# Nanobody variants against a Bizionia dehydratase

A glutamate on a helix, charged among largely hydrophobic neighbours, is the most distinctive residue of this site on the 3-hydroxymyristoyl/3-hydroxydecanoyl-(acyl carrier protein) dehydratase from Bizionia. The binder is a nanobody (VHH) of 122 residues. All structures and binding effects described here come from computed models of the complex, and none is measured.

Target sequence: MIFGMTLNKMTEKSFTLPITNSAIIKELIPHREPVLLVDGLIHFEPQKAKASLTVLETNIFVENQKLSETGLLEHMAQTAALYTGYKFRSQNKPIKEGMIAAIKSASILNVPQINDTIISEVFITYEAEMLTQVSVTTSLNDTIIATATMSTVLNN

Starting nanobody: DVQLVESGGGLVQAGGSLRLSCAASGFTFSSVIMYWGRQAPGKGREWVSAISKKGDKTAYASSVKGRFTISRDNAKNTLYLQMNNLKPEDTALYYCARRDVGVEQELMKTYWGQGTQVTVSS

Backbone model:
Amino acid sequence: MIFGMTLNKMTEKSFTLPITNSAIIKELIPHREPVLLVDGLIHFEPQKAKASLTVLETNIFVENQKLSETGLLEHMAQTAALYTGYKFRSQNKPIKEGMIAAIKSASILNVPQINDTIISEVFITYEAEMLTQVSVTTSLNDTIIATATMSTVLNN
Amino acid sequence: DVQLVESGGGLVQAGGSLRLSCAASGFTFSSVIMYWGRQAPGKGREWVSAISKKGDKTAYASSVKGRFTISRDNAKNTLYLQMNNLKPEDTALYYCARRDVGVEQELMKTYWGQGTQVTVSS
């Protein structure tokens, strides 16, 4: 086993996954209570990430015991933001505020109820310096409940 | 033509109280979640409080919880912030906001008012 010769990046820092500590999540994206709608970063690799949300009754996006469609779309957008934040942090770049330039399509088959935990997987389909296009798939109990395609633009 | 117009700011001594108002027009006020935010000079914006469409759920930043109360009157299209036990660190431009989520060519966007200044003297 060749030790040390091909590991010039052994001193590189990265956050250890999974991340469920809210203080660390807040280092990766600018969102805060009451609008923070991700509670875990489960997986990260080039062009892909997974994030989680357990729906709390106190969540301001909850209507009639369910996360609203608006809240679900916001969670999916924050999953994409979490990918970008983790990537920037791993590169020692400052976190930039971004915005969704477009939600090109969205299909919502179901919404989660209070106490449900959803998992969203973001896949980067195009990435340029200031523009990112993604697809997001959200699952509840391994059943897809929503998909969306989005474009994001970073603020200067 | 969304318009959000804040009022009720002013100069107040520490420990005092103010009530802010936000008059909303150009949209169906009762169908959106509403927010208060603030920005101190030379600092970034921070969220202060949020209230659900019906007003039955509220949320607060930890720095203001227990001192500030958000409310809304959907019949008058007006959002309020009651601020009690004010501190010098509460000095900021206060603005109300709504956040949209759209599908297709519409941006997820926060609409902010122009703000009302609150200055708390020690």

Residues are numbered sequentially along each chain, without an antibody numbering scheme. The glutamate, target Glu74, forms a salt bridge with Arg99 in the binder's third binding loop, CDR3. Binder Val101 and Met108 cover the nearby surface, while CDR1 and CDR2 face target loops around Pro34 and Ile60. Each mutant is made from, and compared with, the best design so far, called the template.

## CDR3 at the target strand

The E106G mutant is built from the starting design and is predicted to be a much stronger binder. Binder Glu106 only grazes target Ala102 and Ile103, whereas Gly106 forms a backbone-to-backbone hydrogen bond with Ile103. Removing the side chain probably lets the loop approach closely enough to pair with this strand. E106G is carried forward.

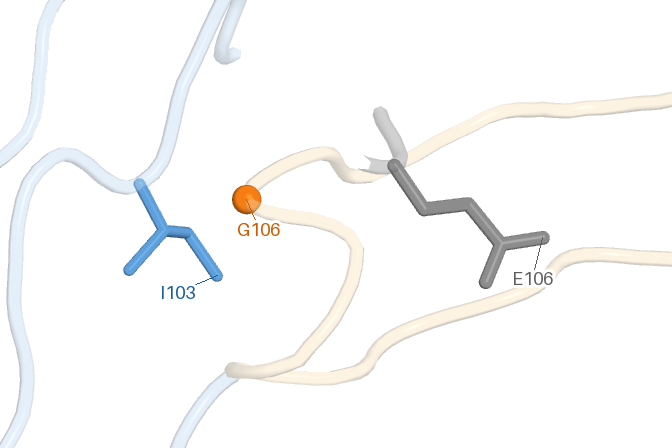
E106G beside target Ile103, with the old binder laid onto the new pose, the old residue in gray, the new one in orange and the target in blue. Only one of the repeated predictions is pictured each time, with dashes for its possible hydrogen bonds; only those that persist from model to model count as bonds in the text.

## CDR1 and CDR2 at the loop around target Ile60

I51W, in CDR2, is a large regression from the template in predicted binding. Binder Ile51 makes only marginal contact with target Ile60, and with tryptophan the complex cannot be modelled reliably. This position usually points into the nanobody's core, so the large ring may distort CDR2.

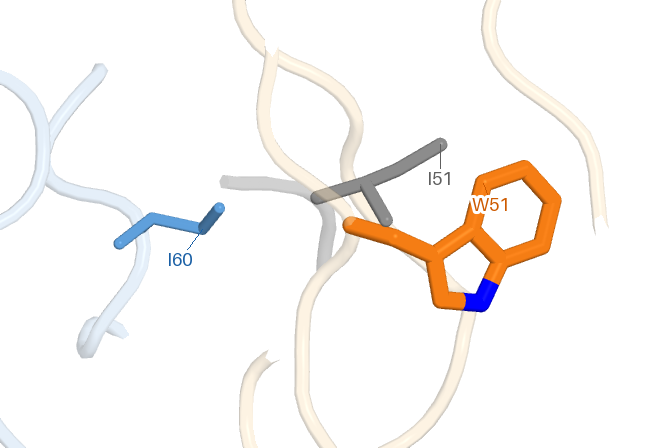
I51W with target Ile60.

For the I33W mutant, in CDR1, predicted affinity falls sharply. Binder Ile33 rests against target Phe61, a good hydrophobic match. The tryptophan version finds no dependable placement on the target, which suggests too little room for an indole, although there are no new contacts to confirm this.

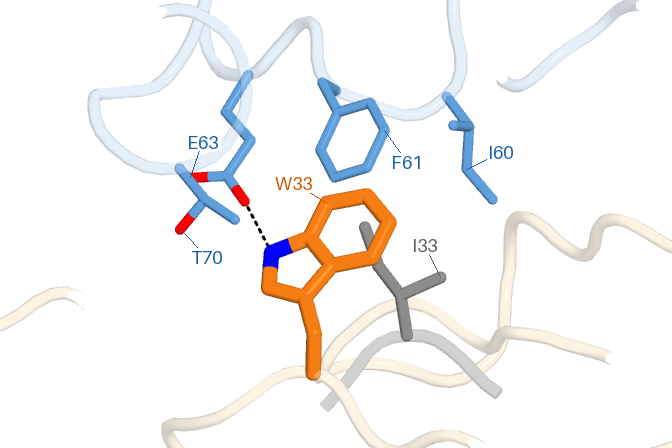
I33W among target Ile60, Phe61, Glu63 and Thr70.

Following K57Y, in CDR2, the target is expected to be bound far less well than by the template. Binder Lys57 lies against target Ile60 and donates a hydrogen bond to the backbone of Val62. Tyrosine yields no trustworthy complex, plausibly because a rigid ring cannot replace a flexible hydrocarbon stem that ends in a charged donor.

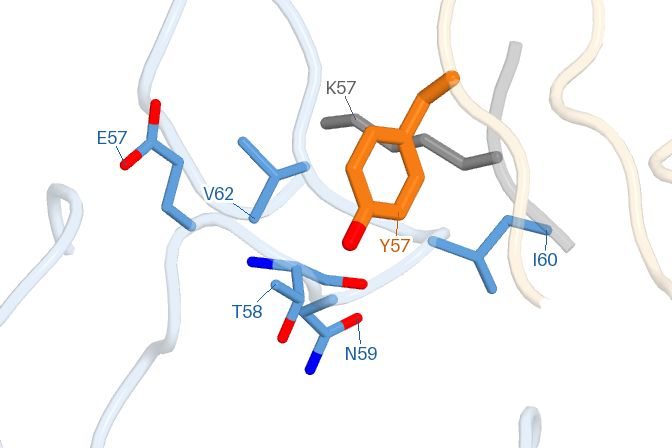
K57Y with target Glu57, Thr58, Asn59, Ile60 and Val62.

The K57W mutant, built from the same template, is also modelled as a much weaker binder. Lysine's contacts with target Ile60 and Val62 again give way to an uncertain binding arrangement. Both aromatic results point to a need for lysine's slenderness, its charge or both, and Lys57 stays.

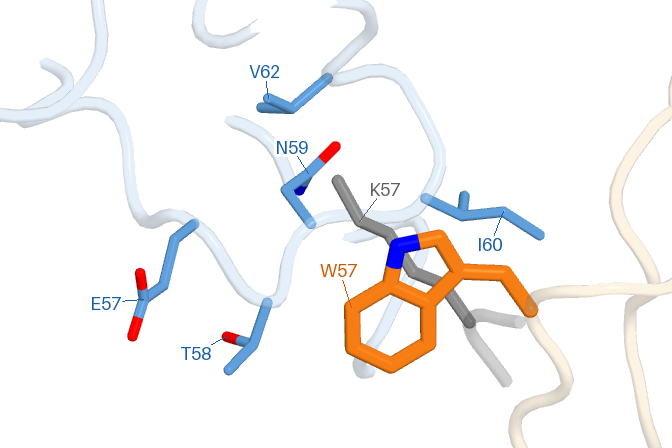
K57W beside target Glu57, Thr58, Asn59, Ile60 and Val62.

## The flanks of CDR3 and CDR2

V103Y, in CDR3, brings essentially no change in predicted binding. Binder Val103 sits against target Ala106, while tyrosine leans on helix residue Leu73 instead, and binder Tyr35 gains contact with target Val35. One hydrophobic contact appears to be traded for another without net benefit, so the template keeps valine.

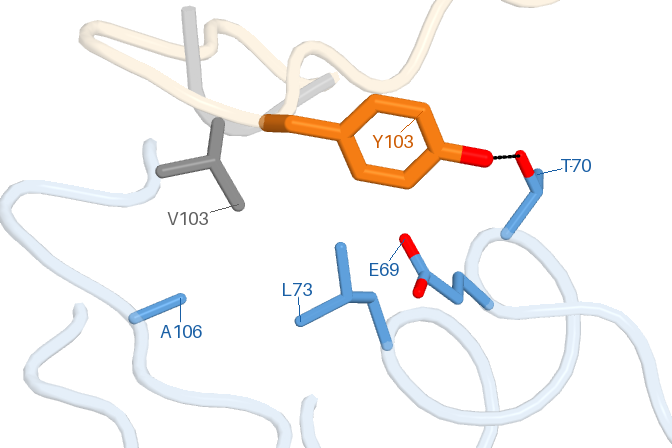
V103Y with target Glu69, Thr70, Leu73 and Ala106.

For the A59I mutant, in CDR2, computed affinity falls. Binder Ala59 lightly brushes target Pro34 and Val35, and isoleucine presses against Pro34 and Ile60. Binder Tyr35 and Arg99 also gain contact with target Val35, and binder Gly106 adds a backbone hydrogen bond to target Ala102, but binder Val103 leaves target Ala106. These mostly added contacts do not explain the decline, though the bulkier residue may shift how the whole nanobody sits.

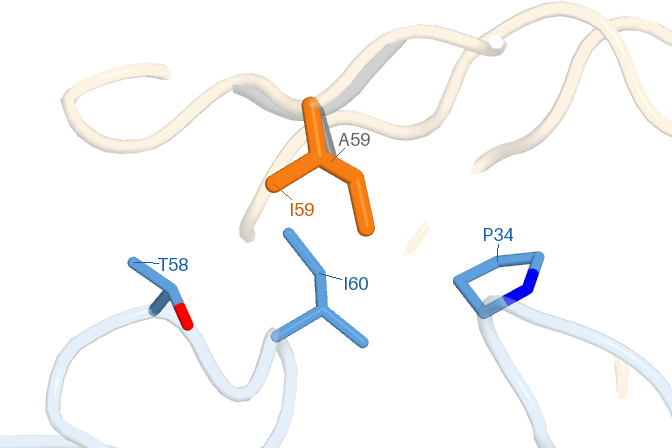
A59I with target Pro34, Thr58 and Ile60, the old binder laid onto the new pose.

Following L107I, in CDR3, the target is predicted to be bound better than by the template. Binder Leu107 skims target Ala101 and Ile103, and isoleucine adds only a similarly light touch on Ala102. The contacts say little about the gain. Isoleucine branches at its beta carbon and favors an extended backbone, which may support strand pairing by neighbouring Gly106. L107I joins E106G in the template.

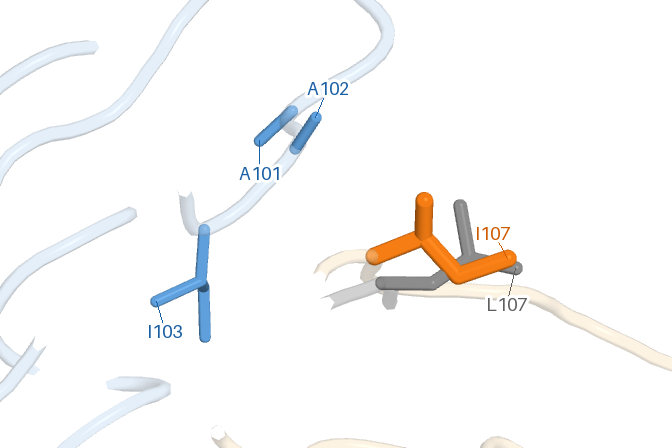
L107I alongside target Ala101, Ala102 and Ile103.

The T58I mutant is built from this updated template and is a much weaker binder in the model. Thr58, in CDR2, just reaches target Ile60, whereas isoleucine makes no consistent target contact. Binder Tyr35 and Ala50 gain contact with target Val35 and Pro34 respectively, while binder Val101 loses target Glu74. So large an effect from a peripheral residue may be indirect, with threonine's hydroxyl helping to maintain the shape of CDR2.

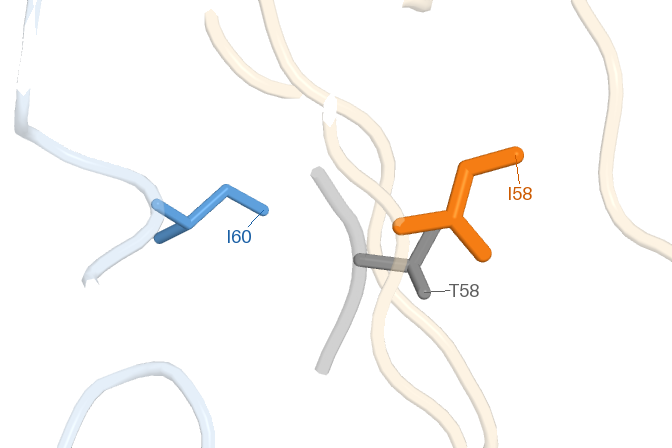
T58I with target Ile60.

## CDR3 between the target helix and strand

G102I is a regression from the template in predicted binding. Binder Gly102 lies just within reach of target Leu73 and Ile103. Isoleucine finds no stable partner on the target, and adjacent binder Val101 loses its contact with target Glu74. The branched hydrophobic side chain may disturb the loop while burying nothing in return.

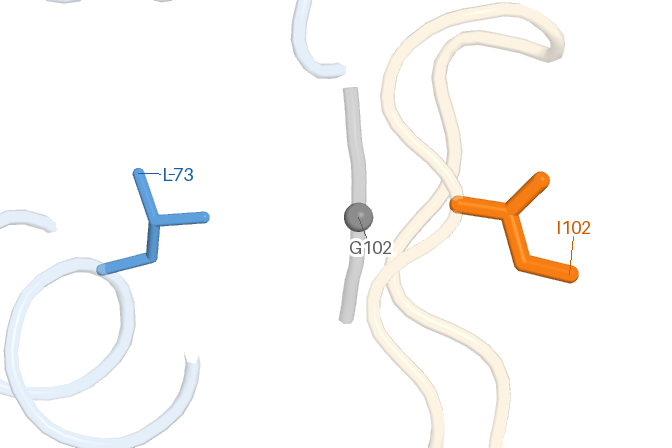
G102I with target Leu73.

For the G106D mutant, modelled affinity falls steeply. The backbone hydrogen bond from binder Gly106 to target Ile103 disappears, leaving aspartate in glancing contact with target Ala101 and Ile103. Binder Arg99 and Val101 also lose their packing against target Glu74, as does binder Val103 against target Ala106. Aspartate thus resembles the original glutamate in failing to pair with the strand. Since both are acidic, the cause could be charge, bulk or the loss of glycine's backbone freedom.

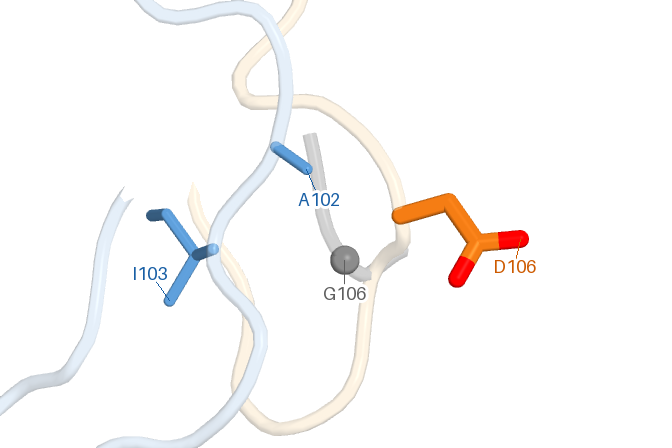
G106D beside target Ala102 and Ile103.

Following G102S, the target is expected to be bound better than by the template. Of glycine's faint contacts with target Leu73 and Ile103, serine keeps only the latter. Binder Met108 now settles against target Leu73, while binder Arg99 and Val101 lose packing against target Glu74, though the Arg99 salt bridge remains. A small polar residue may adjust the loop in a way that bulky isoleucine cannot. G102S is carried forward with E106G and L107I.

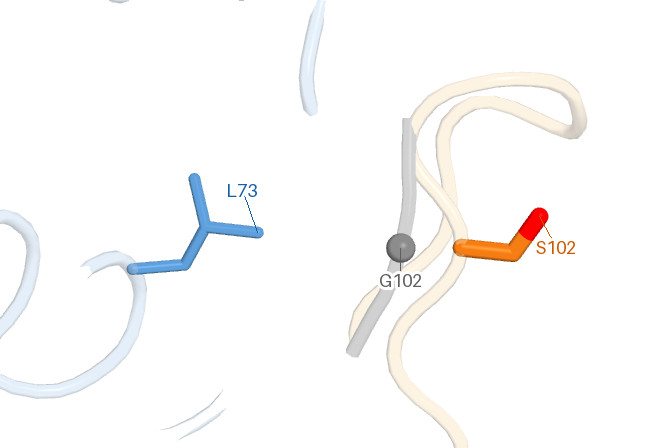
G102S with target Leu73.

## Hydrophobic contacts across the three CDRs

The I33V mutant, built from that template, is predicted to be neither stronger nor weaker. Binder Ile33 contacts both target Ile60 and Phe61, and the shorter valine retains only Phe61. Together with the tryptophan result, this suggests that a compact aliphatic group against Phe61 is sufficient. The template keeps isoleucine.

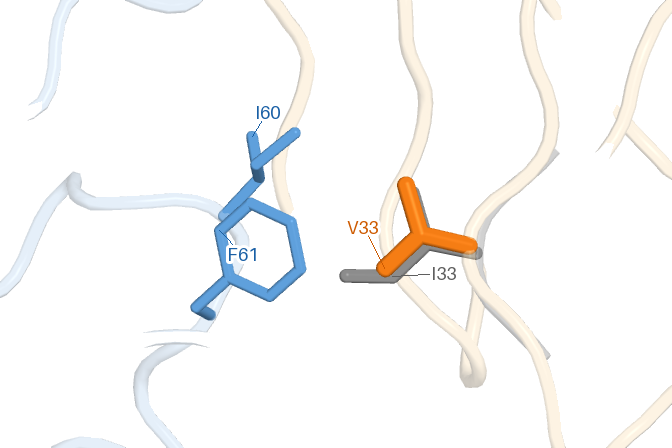
I33V with target Ile60 and Phe61.

A50G, in CDR2, leaves computed binding about unchanged and is not adopted. Binder Ala50 grazes target Pro34, Val35 and Ile60, and glycine no longer reaches Val35. Binder Arg99 regains packing against target Glu74, while binder Lys57 loses its hydrogen bond to target Val62. The methyl group may contribute little, or these changes may offset each other.

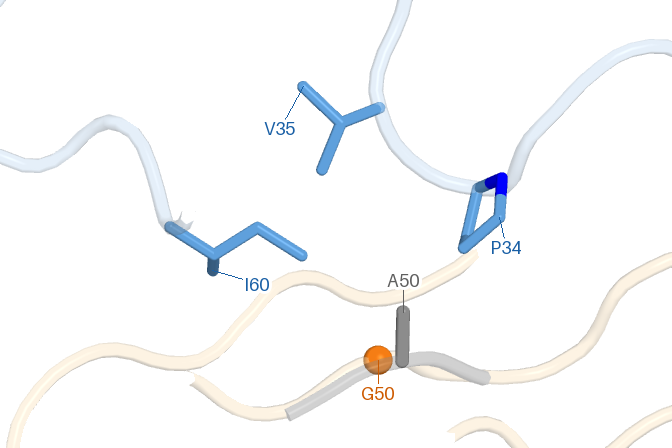
A50G with target Pro34, Val35 and Ile60.

For the V103F mutant, in CDR3, predicted affinity falls relative to the template. Valine's contact with target Ala106 is replaced by ring contacts with target Leu73 and Ile108. Binder Arg99 gains packing against target Glu74, but binder Ser52 loses target Ile60. As with tyrosine, moving a ring onto Leu73 brings no gain. The contacts do not settle why phenylalanine fares worse, and the two mutants come from different templates.

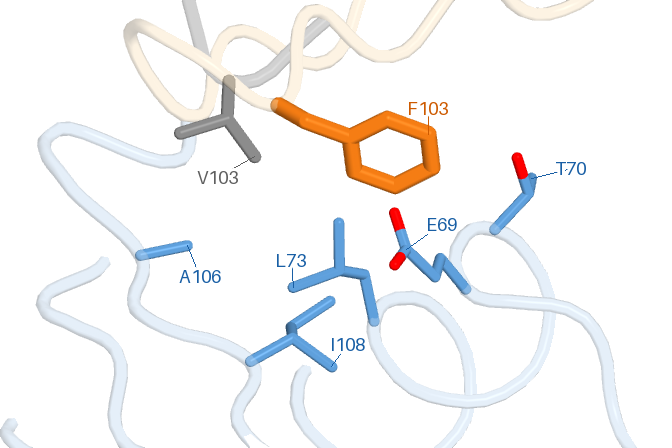
V103F among target Glu69, Thr70, Leu73, Ala106 and Ile108.

## The whole interface

The best design of the series carries G102S, E106G and L107I, all in CDR3. It is predicted to bind far better than the starting nanobody, and its interface is modelled with confidence.

Final nanobody: DVQLVESGGGLVQAGGSLRLSCAASGFTFSSVIMYWGRQAPGKGREWVSAISKKGDKTAYASSVKGRFTISRDNAKNTLYLQMNNLKPEDTALYYCARRDVSVEQGIMKTYWGQGTQVTVSS

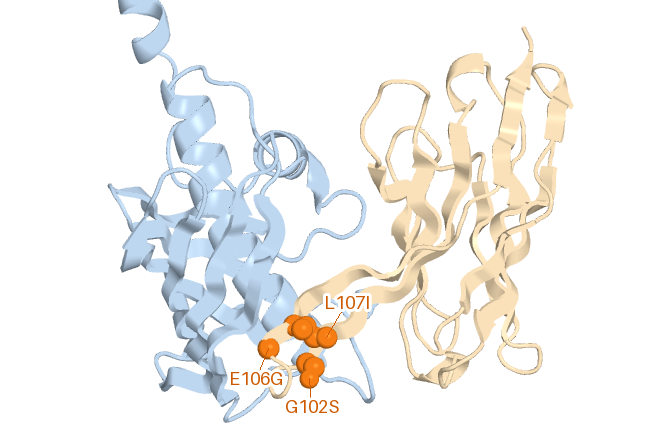
The final complex, with the target in pale blue, the binder in pale orange and the side chains that differ from the start as orange spheres.

At the target's helix and strand, the predictions favor a CDR3 with glycine at 106, whose backbone pairs with target Ile103. They prefer isoleucine to leucine at binder position 107, and serine to glycine or isoleucine at 102. Binder Met108 spans target Leu73, Glu74, Ala77, Ile100 and Ile103, binder Val101 covers target Thr70 and Leu73, and binder Arg99 answers the charge of target Glu74. These three binder residues are never varied, so their importance is inferred from contacts alone.

At the target's loops, the models favor isoleucine or valine at binder position 33 against target Phe61, and lysine at 57 to lie along target Thr58 and Ile60 and hydrogen-bond to the backbone of Glu57 and Val62. Binder Lys53 adds a salt bridge to target Glu63, and framework Trp47 covers target Glu33 and Pro34, though neither is tested by mutation.

The predictions argue against acidic residues at binder position 106, tryptophan at 33 or 51, tyrosine or tryptophan at 57, isoleucine at 58, 59 or 102, and phenylalanine at 103. On this surface they favor close backbone approach and compact side chains over added hydrophobic bulk.